Refining a minibinder against a Symbiobacterium DUF4871 protein

A methionine, its flexible nonpolar side chain projecting from a β-strand, marks this site on the DUF4871 domain-containing protein of Symbiobacterium thermophilum. The partner was an 83-residue minibinder. All structures here were computer models, and all binding outcomes were predictions drawn from them rather than measurements.

Target sequence: MISVRGLRPAIWSGLLILMLALLYPRSTRVQTAGAWETTGTFEVPAVAADGTAFSYTMRGHEGQFGFIDSPFVAGKTDKYMWHFWGNQEDFLYKTLEVTGVNRRGQRVPVLTTTLGGEHNGAVAHTPSMMSLPTPGLWRLEVRVDGNHLGDIVVEVLPAA

Starting binder: MIVRYRAEFRDPAGRPVTLDFDADVDLLRGEPGAQVPVPVRASDGTLYDVILEADGDVRIFPADEPKPVARINDPDLRFRRLR

This is the structural model for those sequences.
Amino acid sequence: MISVRGLRPAIWSGLLILMLALLYPRSTRVQTAGAWETTGTFEVPAVAADGTAFSYTMRGHEGQFGFIDSPFVAGKTDKYMWHFWGNQEDFLYKTLEVTGVNRRGQRVPVLTTTLGGEHNGAVAHTPSMMSLPTPGLWRLEVRVDGNHLGDIVVEVLPAA
Amino acid sequence: MIVRYRAEFRDPAGRPVTLDFDADVDLLRGEPGAQVPVPVRASDGTLYDVILEADGDVRIFPADEPKPVARINDPDLRFRRLR
């Protein structure tokens, strides 16, 4: 029986999960300090309509992907503009899926949309509306064309 | 499938804006969090982001702006299907 949407398929069965954990060297990527710490930011140069140079602060992984940073407030839906770098053929018109996972293991579907063209030096981008339901740290699992690209950890502030 | 919409609202200066655009509404079916972003250029050249959401919400932004200029159920927004 298929239960709730947050259930993971058996691709993480006991033996496979153990083998993947052994093949996914935690020591070579993000370690204890990054597991549930807010993902960092980077600056992206931009030009306003009047020609004035400025920059956006984006949260994510510089040179790979991120979104224009803005505070997350529990239960509040706000606009976040996603940007992707790399080979455009891997991104343009592909489906972007974002799943949120909190520290208690609760999973919510946050966003499913289609990527558009170049913007702010990125090869593909999209505006989006996102919300997360409860305060605390949330991991945004990012998939494009079904491929897991990585995660972005954000802090969700309590509602006023 | 493809649905044609008309949105009528006022820009931040209070001027009337009409946007006619097509959206593939099949992309909204089935998934919570599904969205269809539609870039639409108004007759004066201003670019807007129209975001359709699976729950029926609609928000209209000037491009690259974080705050909407119009949203479904605003008294100044008329939003309707043309076909």
């Amino acid at each position: 029986m298929i239960s709730v949407r947050g259930l993971r398929p058996a691709i993480w069965s006991g033996l496979l999960i153990l083998m993947l954990a052994l093949l996914y060297p935690r020591s070579t990527r993000v370690q204890t300090a990054g597991a549930w710490e807010t993902t960092g930011t980077f600056e992206v140069p931009a030009v306003a309509a009047d020609g004035t140079a400025f920059s956006y602060t984006m949260r994510g992984h510089e040179g790979q992907f991120g979104f224009i940073d803005s505070p997350f407030v529990a239960g509040k839906t706000d606009k976040y503009m996603w940007h992707f770098w790399g080979n455009q053929e891997d991104f343009l018109y592909k489906t972007l899926e974002v799943t949120g996972v909190n520290r208690r293991g609760q999973r919510v579907p946050v966003l499913t949309t289609t990527l558009g063209g170049e913007h702010n030096g990125a090869v593909a981008h999209t505006p989006s509306m996102m919300s997360l339901p409860t305060p605390g740290l949330w991991r945004l699992e990012v998939r494009v064309d079904g491929n897991h690209l990585g995660d972005i950890v954000v802090e969700v502030l309590p509602a006023a | 499938m493809i649905v044609r919409y008309r949105a009528e609202f006022r820009d931040p200066a209070g001027r009337p804006v009409t946007l006619d655009f097509d959206a593939d509404v099949d992309l909204l079916r089935g998934e919570p969090g599904a969205q269809v972003p539609v870039p639409v250029r108004a007759s004066d050249g201003t670019l807007y982001d129209v975001i359709l959401e699976a729950d029926g919400d609609v928000r209209i932004f000037p491009a690259d702006e974080p705050k909407p200029v119009a949203r479904i159920n605003d008294p100044d927004l008329r939003f309707r299907r043309l076909r």

That methionine was the target's Met129, and the binder's Gln35, Ile51, Glu53, Arg59 and Phe61 all lay against it. Binder residues 33 and 35 made backbone hydrogen bonds with target Thr112, while binder Asp49 formed a salt bridge with target Lys79. Each design was built on, and compared with, the best one so far, called the working design.

1. As far as binding the target went, Asp64→Thr was predicted to be detrimental. Asp64 sat in a binder loop and hydrogen-bonded to His119, in a loop of the target. Threonine can also form hydrogen bonds, but it is uncharged and branches close to the backbone, so it may have been a poor partner for the histidine. The variant could not be placed reliably on the target, which left that explanation unconfirmed. The starting binder remained the working design.

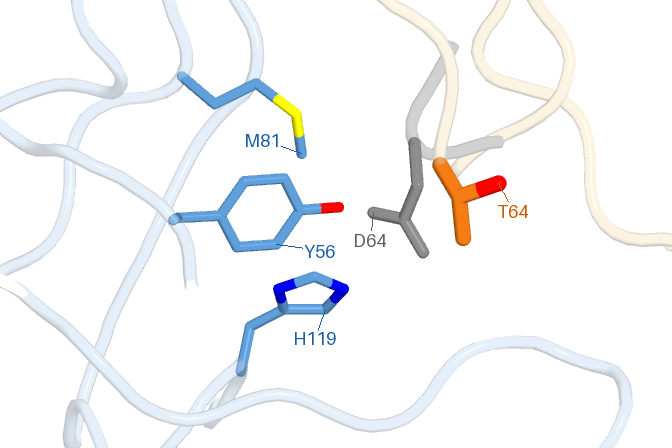
Asp64→Thr near target Tyr56, Met81 and His119, with the old side chain in gray, the new one in orange and target residues in blue. These views use one predicted model apiece and draw its polar contacts as dashes; the text counts only contacts that most of the models share.

2. With Asp49→Phe/Asp64→Trp, the binder appeared in the model to bind much less tightly. Asp49, on the binder's fourth strand, had paired with target Lys79 and rested against Pro127. The mutations replaced it and Asp64 with bulky aromatic residues, removing the carboxylates that had engaged Lys79 and His119. No trustworthy pose emerged, and the loss could not be assigned to either mutation alone. Both were discarded.

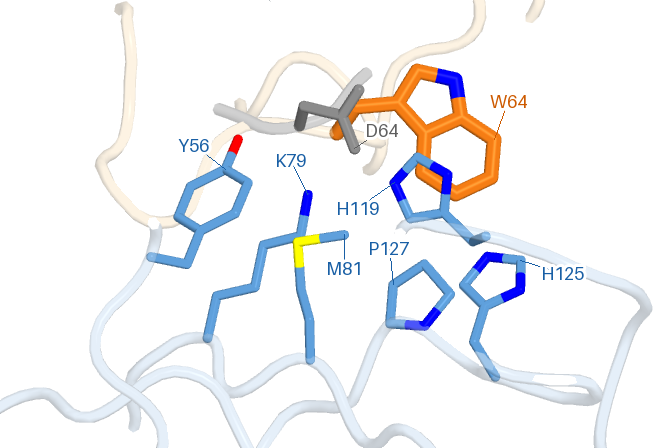
Asp64→Trp with target Tyr56, Lys79, Met81, His119, His125 and Pro127.

3. Carrying Ile51→Val, the binder was expected to attach far less firmly. Ile51, also on the fourth strand, had covered the target's Pro127, Ser128 and Met129. Valine keeps the branching and nonpolar character but is one carbon shorter. Its placement was uncertain, though so large a penalty for so small a change suggested that isoleucine's full reach was needed to fill this space. Ile51 stayed.

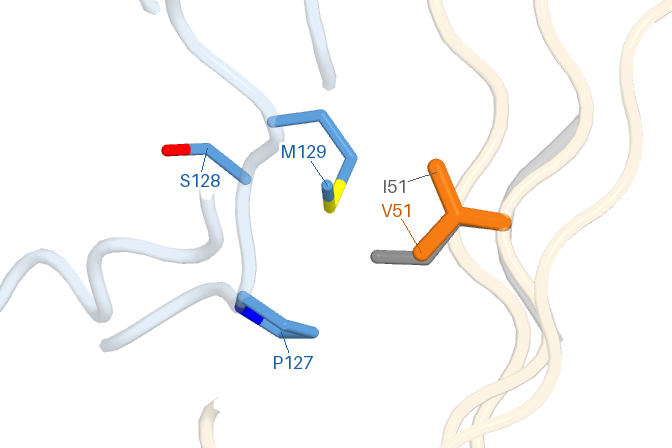
Ile51→Val beside target Pro127, Ser128 and Met129.

4. In the Glu31→Asp/Phe61→Val variant, the predicted bond with the target was much weaker than in the working design. Binder Glu31, in a loop, had made no consistent contact, whereas Phe61, on the fifth strand, had lain against target Lys79 and Met129. Losing that broad ring seemed the likelier cause, but the mutations were not tested separately and the model did not settle on a pose. Neither was kept.

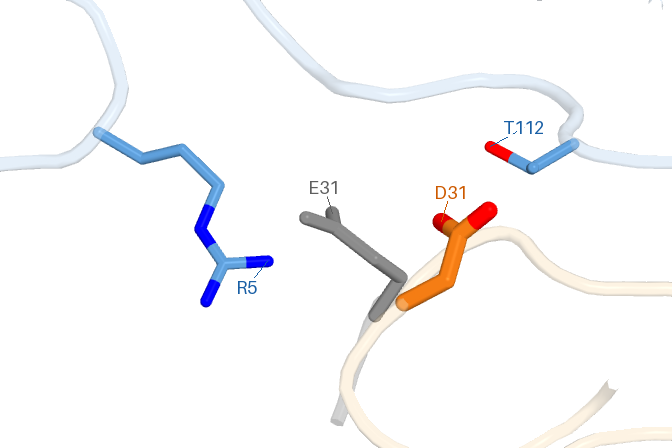
Glu31→Asp near target Arg5 and Thr112, with the variant superimposed on the earlier design's pose.

5. With Asp64→Asn, the modelled association seemed to deteriorate. Asparagine has nearly the shape of aspartate but carries a neutral amide. Together with the threonine result, this suggested that the carboxylate itself mattered, perhaps as a better hydrogen-bond acceptor for target His119. Again there was no dependable pose to inspect, and Asp64 was retained.

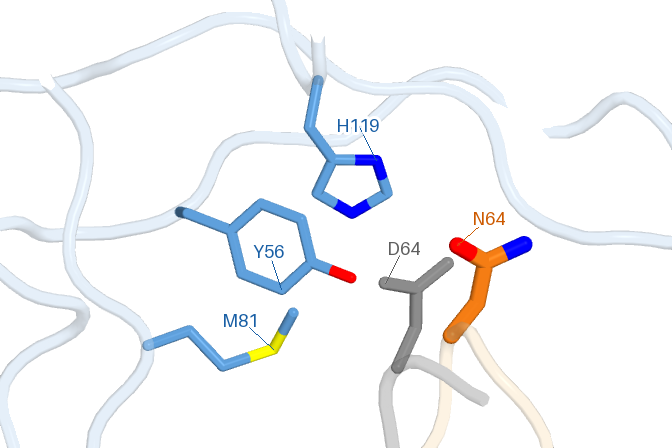
Asp64→Asn near target Tyr56, Met81 and His119.

6. For binding, Gly33→Ala/Asn73→Gly was predicted to be strongly beneficial. Gly33, in a binder loop, had offered only a backbone hydrogen bond to target Thr112. Alanine kept that bond and also nestled against Pro109, Val110 and Leu111. Position 73 had no lasting target contact before or after, and binder Arg59 lost its contact with target Thr77. A methyl group filling a small nonpolar space was the natural explanation, although an indirect contribution from Gly73 could not be excluded. This became the working design.

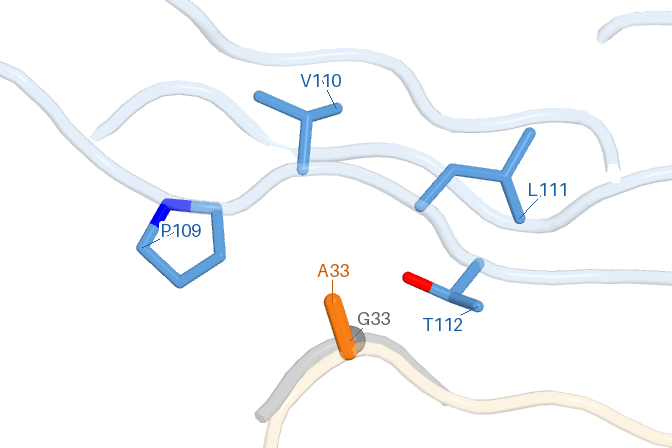
Gly33→Ala with target Pro109, Val110, Leu111 and Thr112.

7. With Ala33→Ile, the binder was computed to bind far less tightly. It adopted a different pose, in which residue 33 had left the target's Pro109 to Thr112 stretch and only grazed Gly75, Thr77 and Ser131. The space that accepted a methyl group apparently could not take a larger, branched side chain while preserving the backbone hydrogen bond. Ala33 stayed.

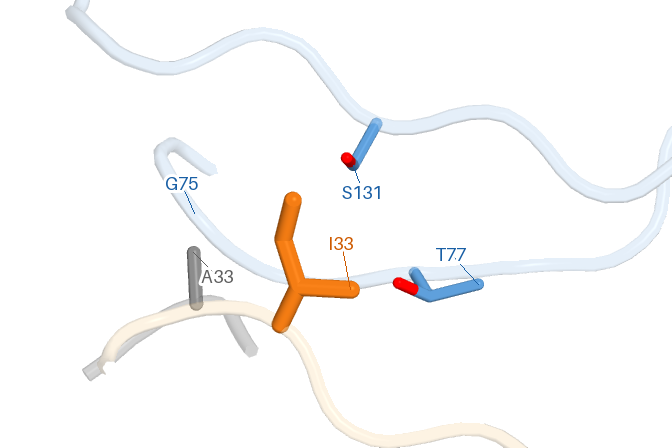
Ala33→Ile with target Gly75, Thr77 and Ser131, the previous binder superimposed on the new pose.

8. Carrying Glu53→Met, the binder was predicted to attach more firmly. Both side chains, projecting from the fourth strand, leaned on target Met129. Glutamate brought a charge to that nonpolar neighbour, whereas methionine offered a flexible, hydrophobic surface that probably cost less to bury. Binder Arg59 also regained its contact with target Thr77 and hydrogen-bonded to that residue's backbone, which may have contributed. Met53 joined the working design.

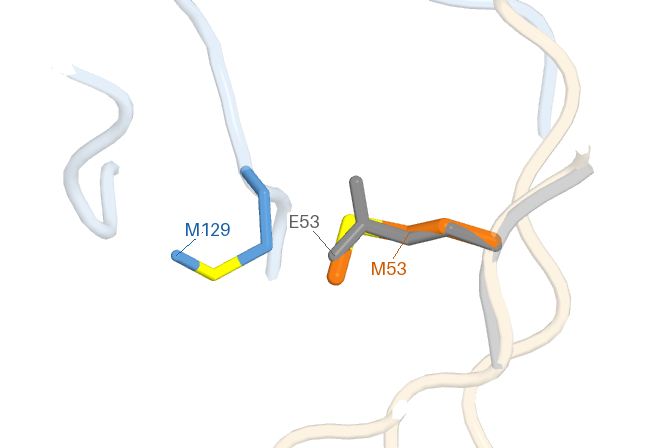
Glu53→Met beside target Met129.

9. In the Pro66→Phe variant, the modelled bond with the target was stronger than in the working design. The proline, in a binder loop, had only brushed target Lys79. Phenylalanine reached across to Ile68, Lys79 and Met81. The isoleucine, the methionine and the hydrocarbon stem of the lysine make a good bed for an aromatic ring, and covering them plausibly accounted for the gain. Phe66 was carried forward.

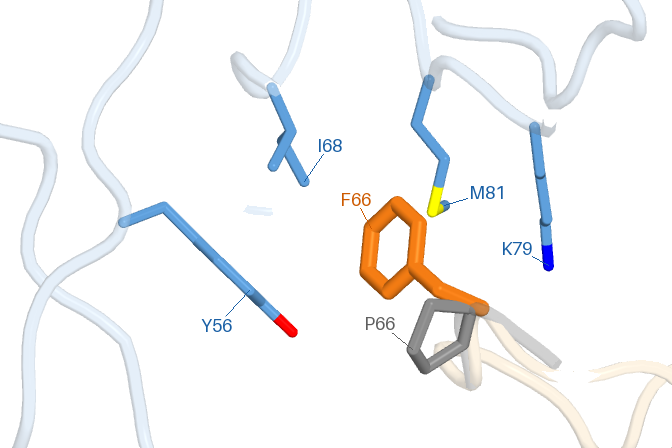
Pro66→Phe among target Tyr56, Ile68, Lys79 and Met81.

10. With Glu31→Asn, the predicted association seemed to hold. By this stage binder Glu31 rested against target Thr112. The shorter asparagine hydrogen-bonded to that threonine instead, while neighbouring binder Pro32 lost contact with target Pro109. The changes may have offset each other, or both may have counted for little. The working design was unchanged.

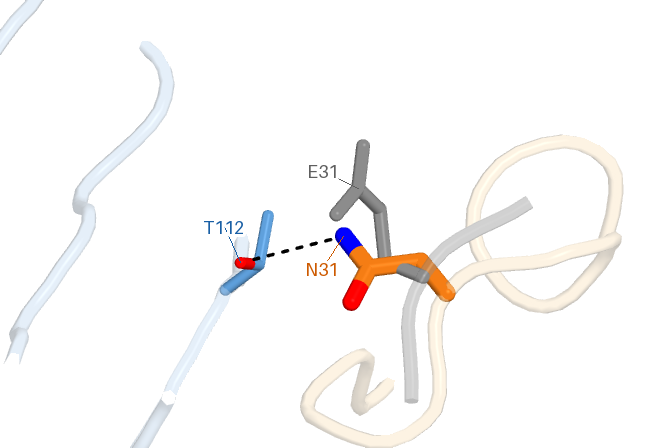
Glu31→Asn beside target Thr112.

11. As far as binding went, Pro62→Arg was predicted to be neutral. Pro62, on the binder's fifth strand, made only glancing contact with target Lys79, and arginine did no more. The added length and positive charge found no partner, consistent with a position lying mostly outside the interface. The mutation was not adopted.

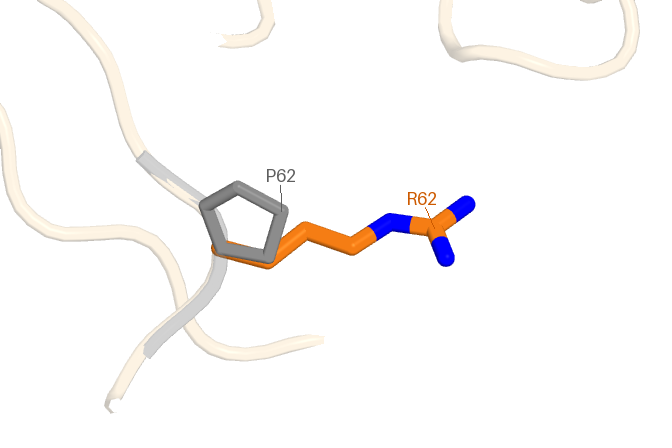
Pro62→Arg, with no target residue near enough to be drawn.

12. With Asp49→Gln, the binder appeared in the model to bind about as tightly. Glutamine exchanged the salt bridge to target Lys79 for a hydrogen bond and still lay against Pro127. Elsewhere, binder Leu27 lost contact with target Thr113, and binder Glu31 with Thr112. A neutral polar partner for the lysine thus seemed sufficient, but it brought no advantage, and Asp49 stayed.

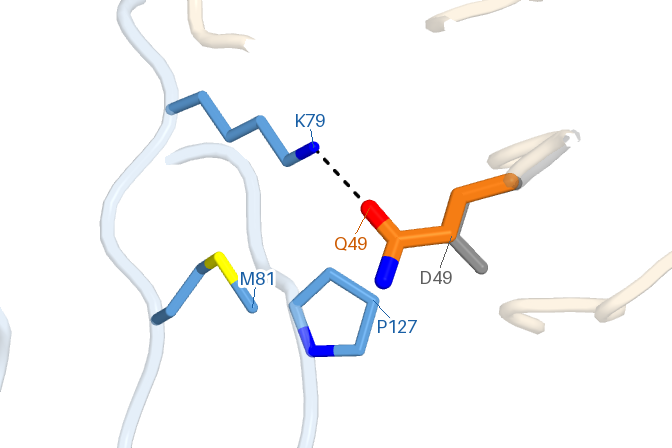
Asp49→Gln with target Lys79, Met81 and Pro127.

13. Carrying Gln35→Glu, the binder was expected to attach with much the same firmness. Gln35, on the third strand, lay against target Leu111 and Met129. Its backbone hydrogen-bonded to Thr112 and Thr113, and its side chain to the backbone of Met129. Glutamate preserved all of this, presumably because it has the same reach and can also accept a hydrogen bond. The working design kept Gln35.

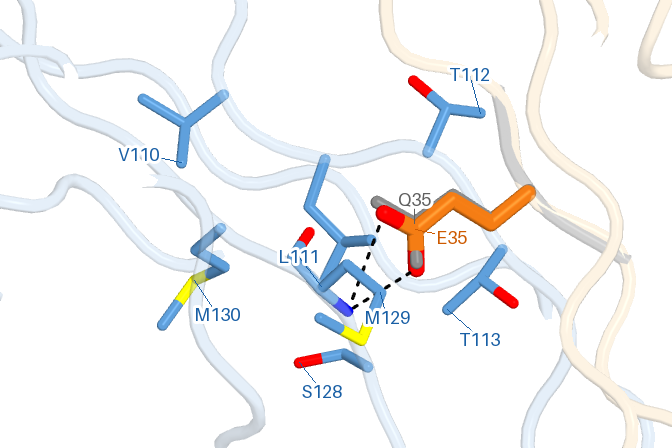
Gln35→Glu with target Val110, Leu111, Thr112, Thr113, Ser128, Met129 and Met130.

14. In the Asp49→Trp/Arg59→Ile variant, the computed bond with the target was weaker than in the working design. Tryptophan still touched target Pro127 but gave up the salt bridge to Lys79. Isoleucine, on the fifth strand, still touched Met129 but lost arginine's packing and hydrogen bond at Thr77. Binder Phe66 also came away from target Met81. Added hydrophobicity apparently did not repay these losses, though the share of each mutation was unknown. Both were dropped.

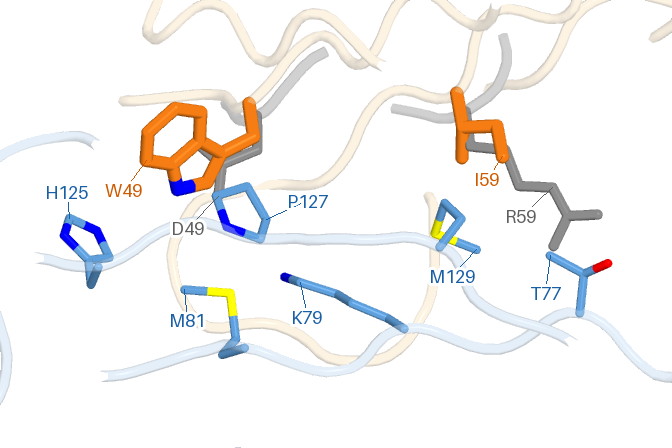
Asp49→Trp/Arg59→Ile with target Thr77, Lys79, Met81, His125, Pro127 and Met129.

15. With Glu31→Gln, the modelled association seemed to be maintained. Glutamine rested against target Thr112 just as glutamate had. As with asparagine, removing the charge made little difference, suggesting that this loop position did not depend on it. Glu31 was left in place.

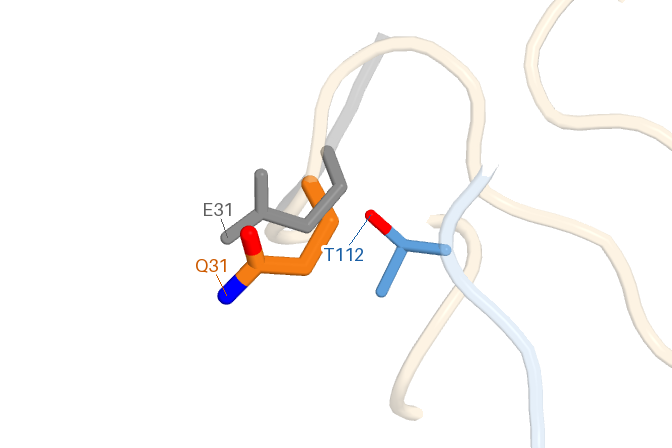
Glu31→Gln beside target Thr112.

16. For binding, Phe66→Tyr was predicted to be detrimental. Tyrosine met the same target residues, Ile68, Lys79 and Met81, so the contacts did not explain the loss. One possibility was that its hydroxyl group shed water without finding a hydrogen-bonding partner. Phe66 was retained.

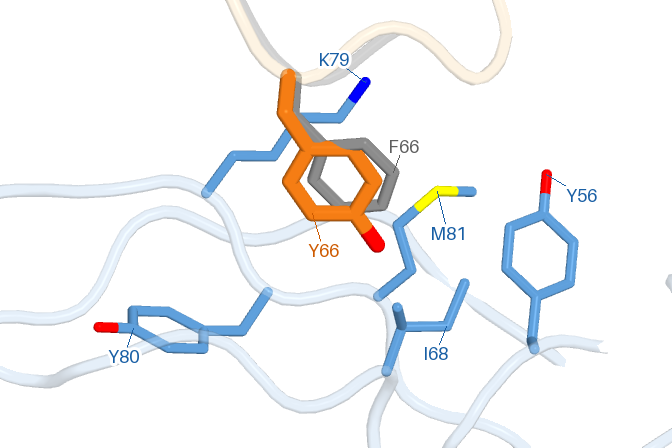
Phe66→Tyr among target Tyr56, Ile68, Lys79, Tyr80 and Met81.

The best overall was design 9, carrying Gly33→Ala/Glu53→Met/Pro66→Phe/Asn73→Gly. Its interface was modelled with confidence, and it was predicted to bind far better than the starting binder.

Final binder: MIVRYRAEFRDPAGRPVTLDFDADVDLLRGEPAAQVPVPVRASDGTLYDVILMADGDVRIFPADEFKPVARIGDPDLRFRRLR

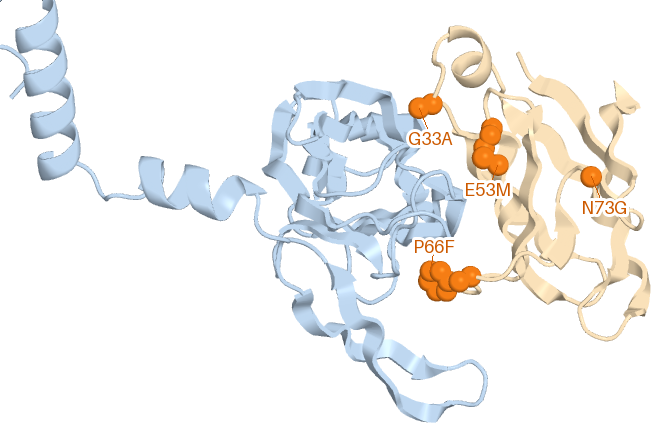
The whole final complex, with the target in pale blue, the binder in pale orange and the side chains that differ from the start as orange spheres.

The predictions favored closely fitted nonpolar side chains at the heart of this site. Around target Met129, that meant isoleucine rather than valine at binder position 51, methionine at 53 and probably phenylalanine at 61. The target's Ile68, Lys79 and Met81 preferred phenylalanine at binder position 66 to either proline or tyrosine. Beside target Pro109 to Leu111, the favored designs had alanine at position 33, small enough to keep its backbone bond to Thr112.

Around this core, the models favored keeping the polar partners: binder glutamine or glutamate at 35 for the target's Met129 backbone, aspartate or glutamine at 49 for Lys79, aspartate at 64 for His119, and probably arginine at 59 for Thr77. Binder positions 31 and 62 tolerated the polar replacements tried in isolation. The changes to avoid, by these predictions, were bulk at 33, a shorter side chain at 51, a hydroxyl on the ring at 66, loss of the carboxylate at 64 and, less certainly, hydrophobic replacements at 49 and 59.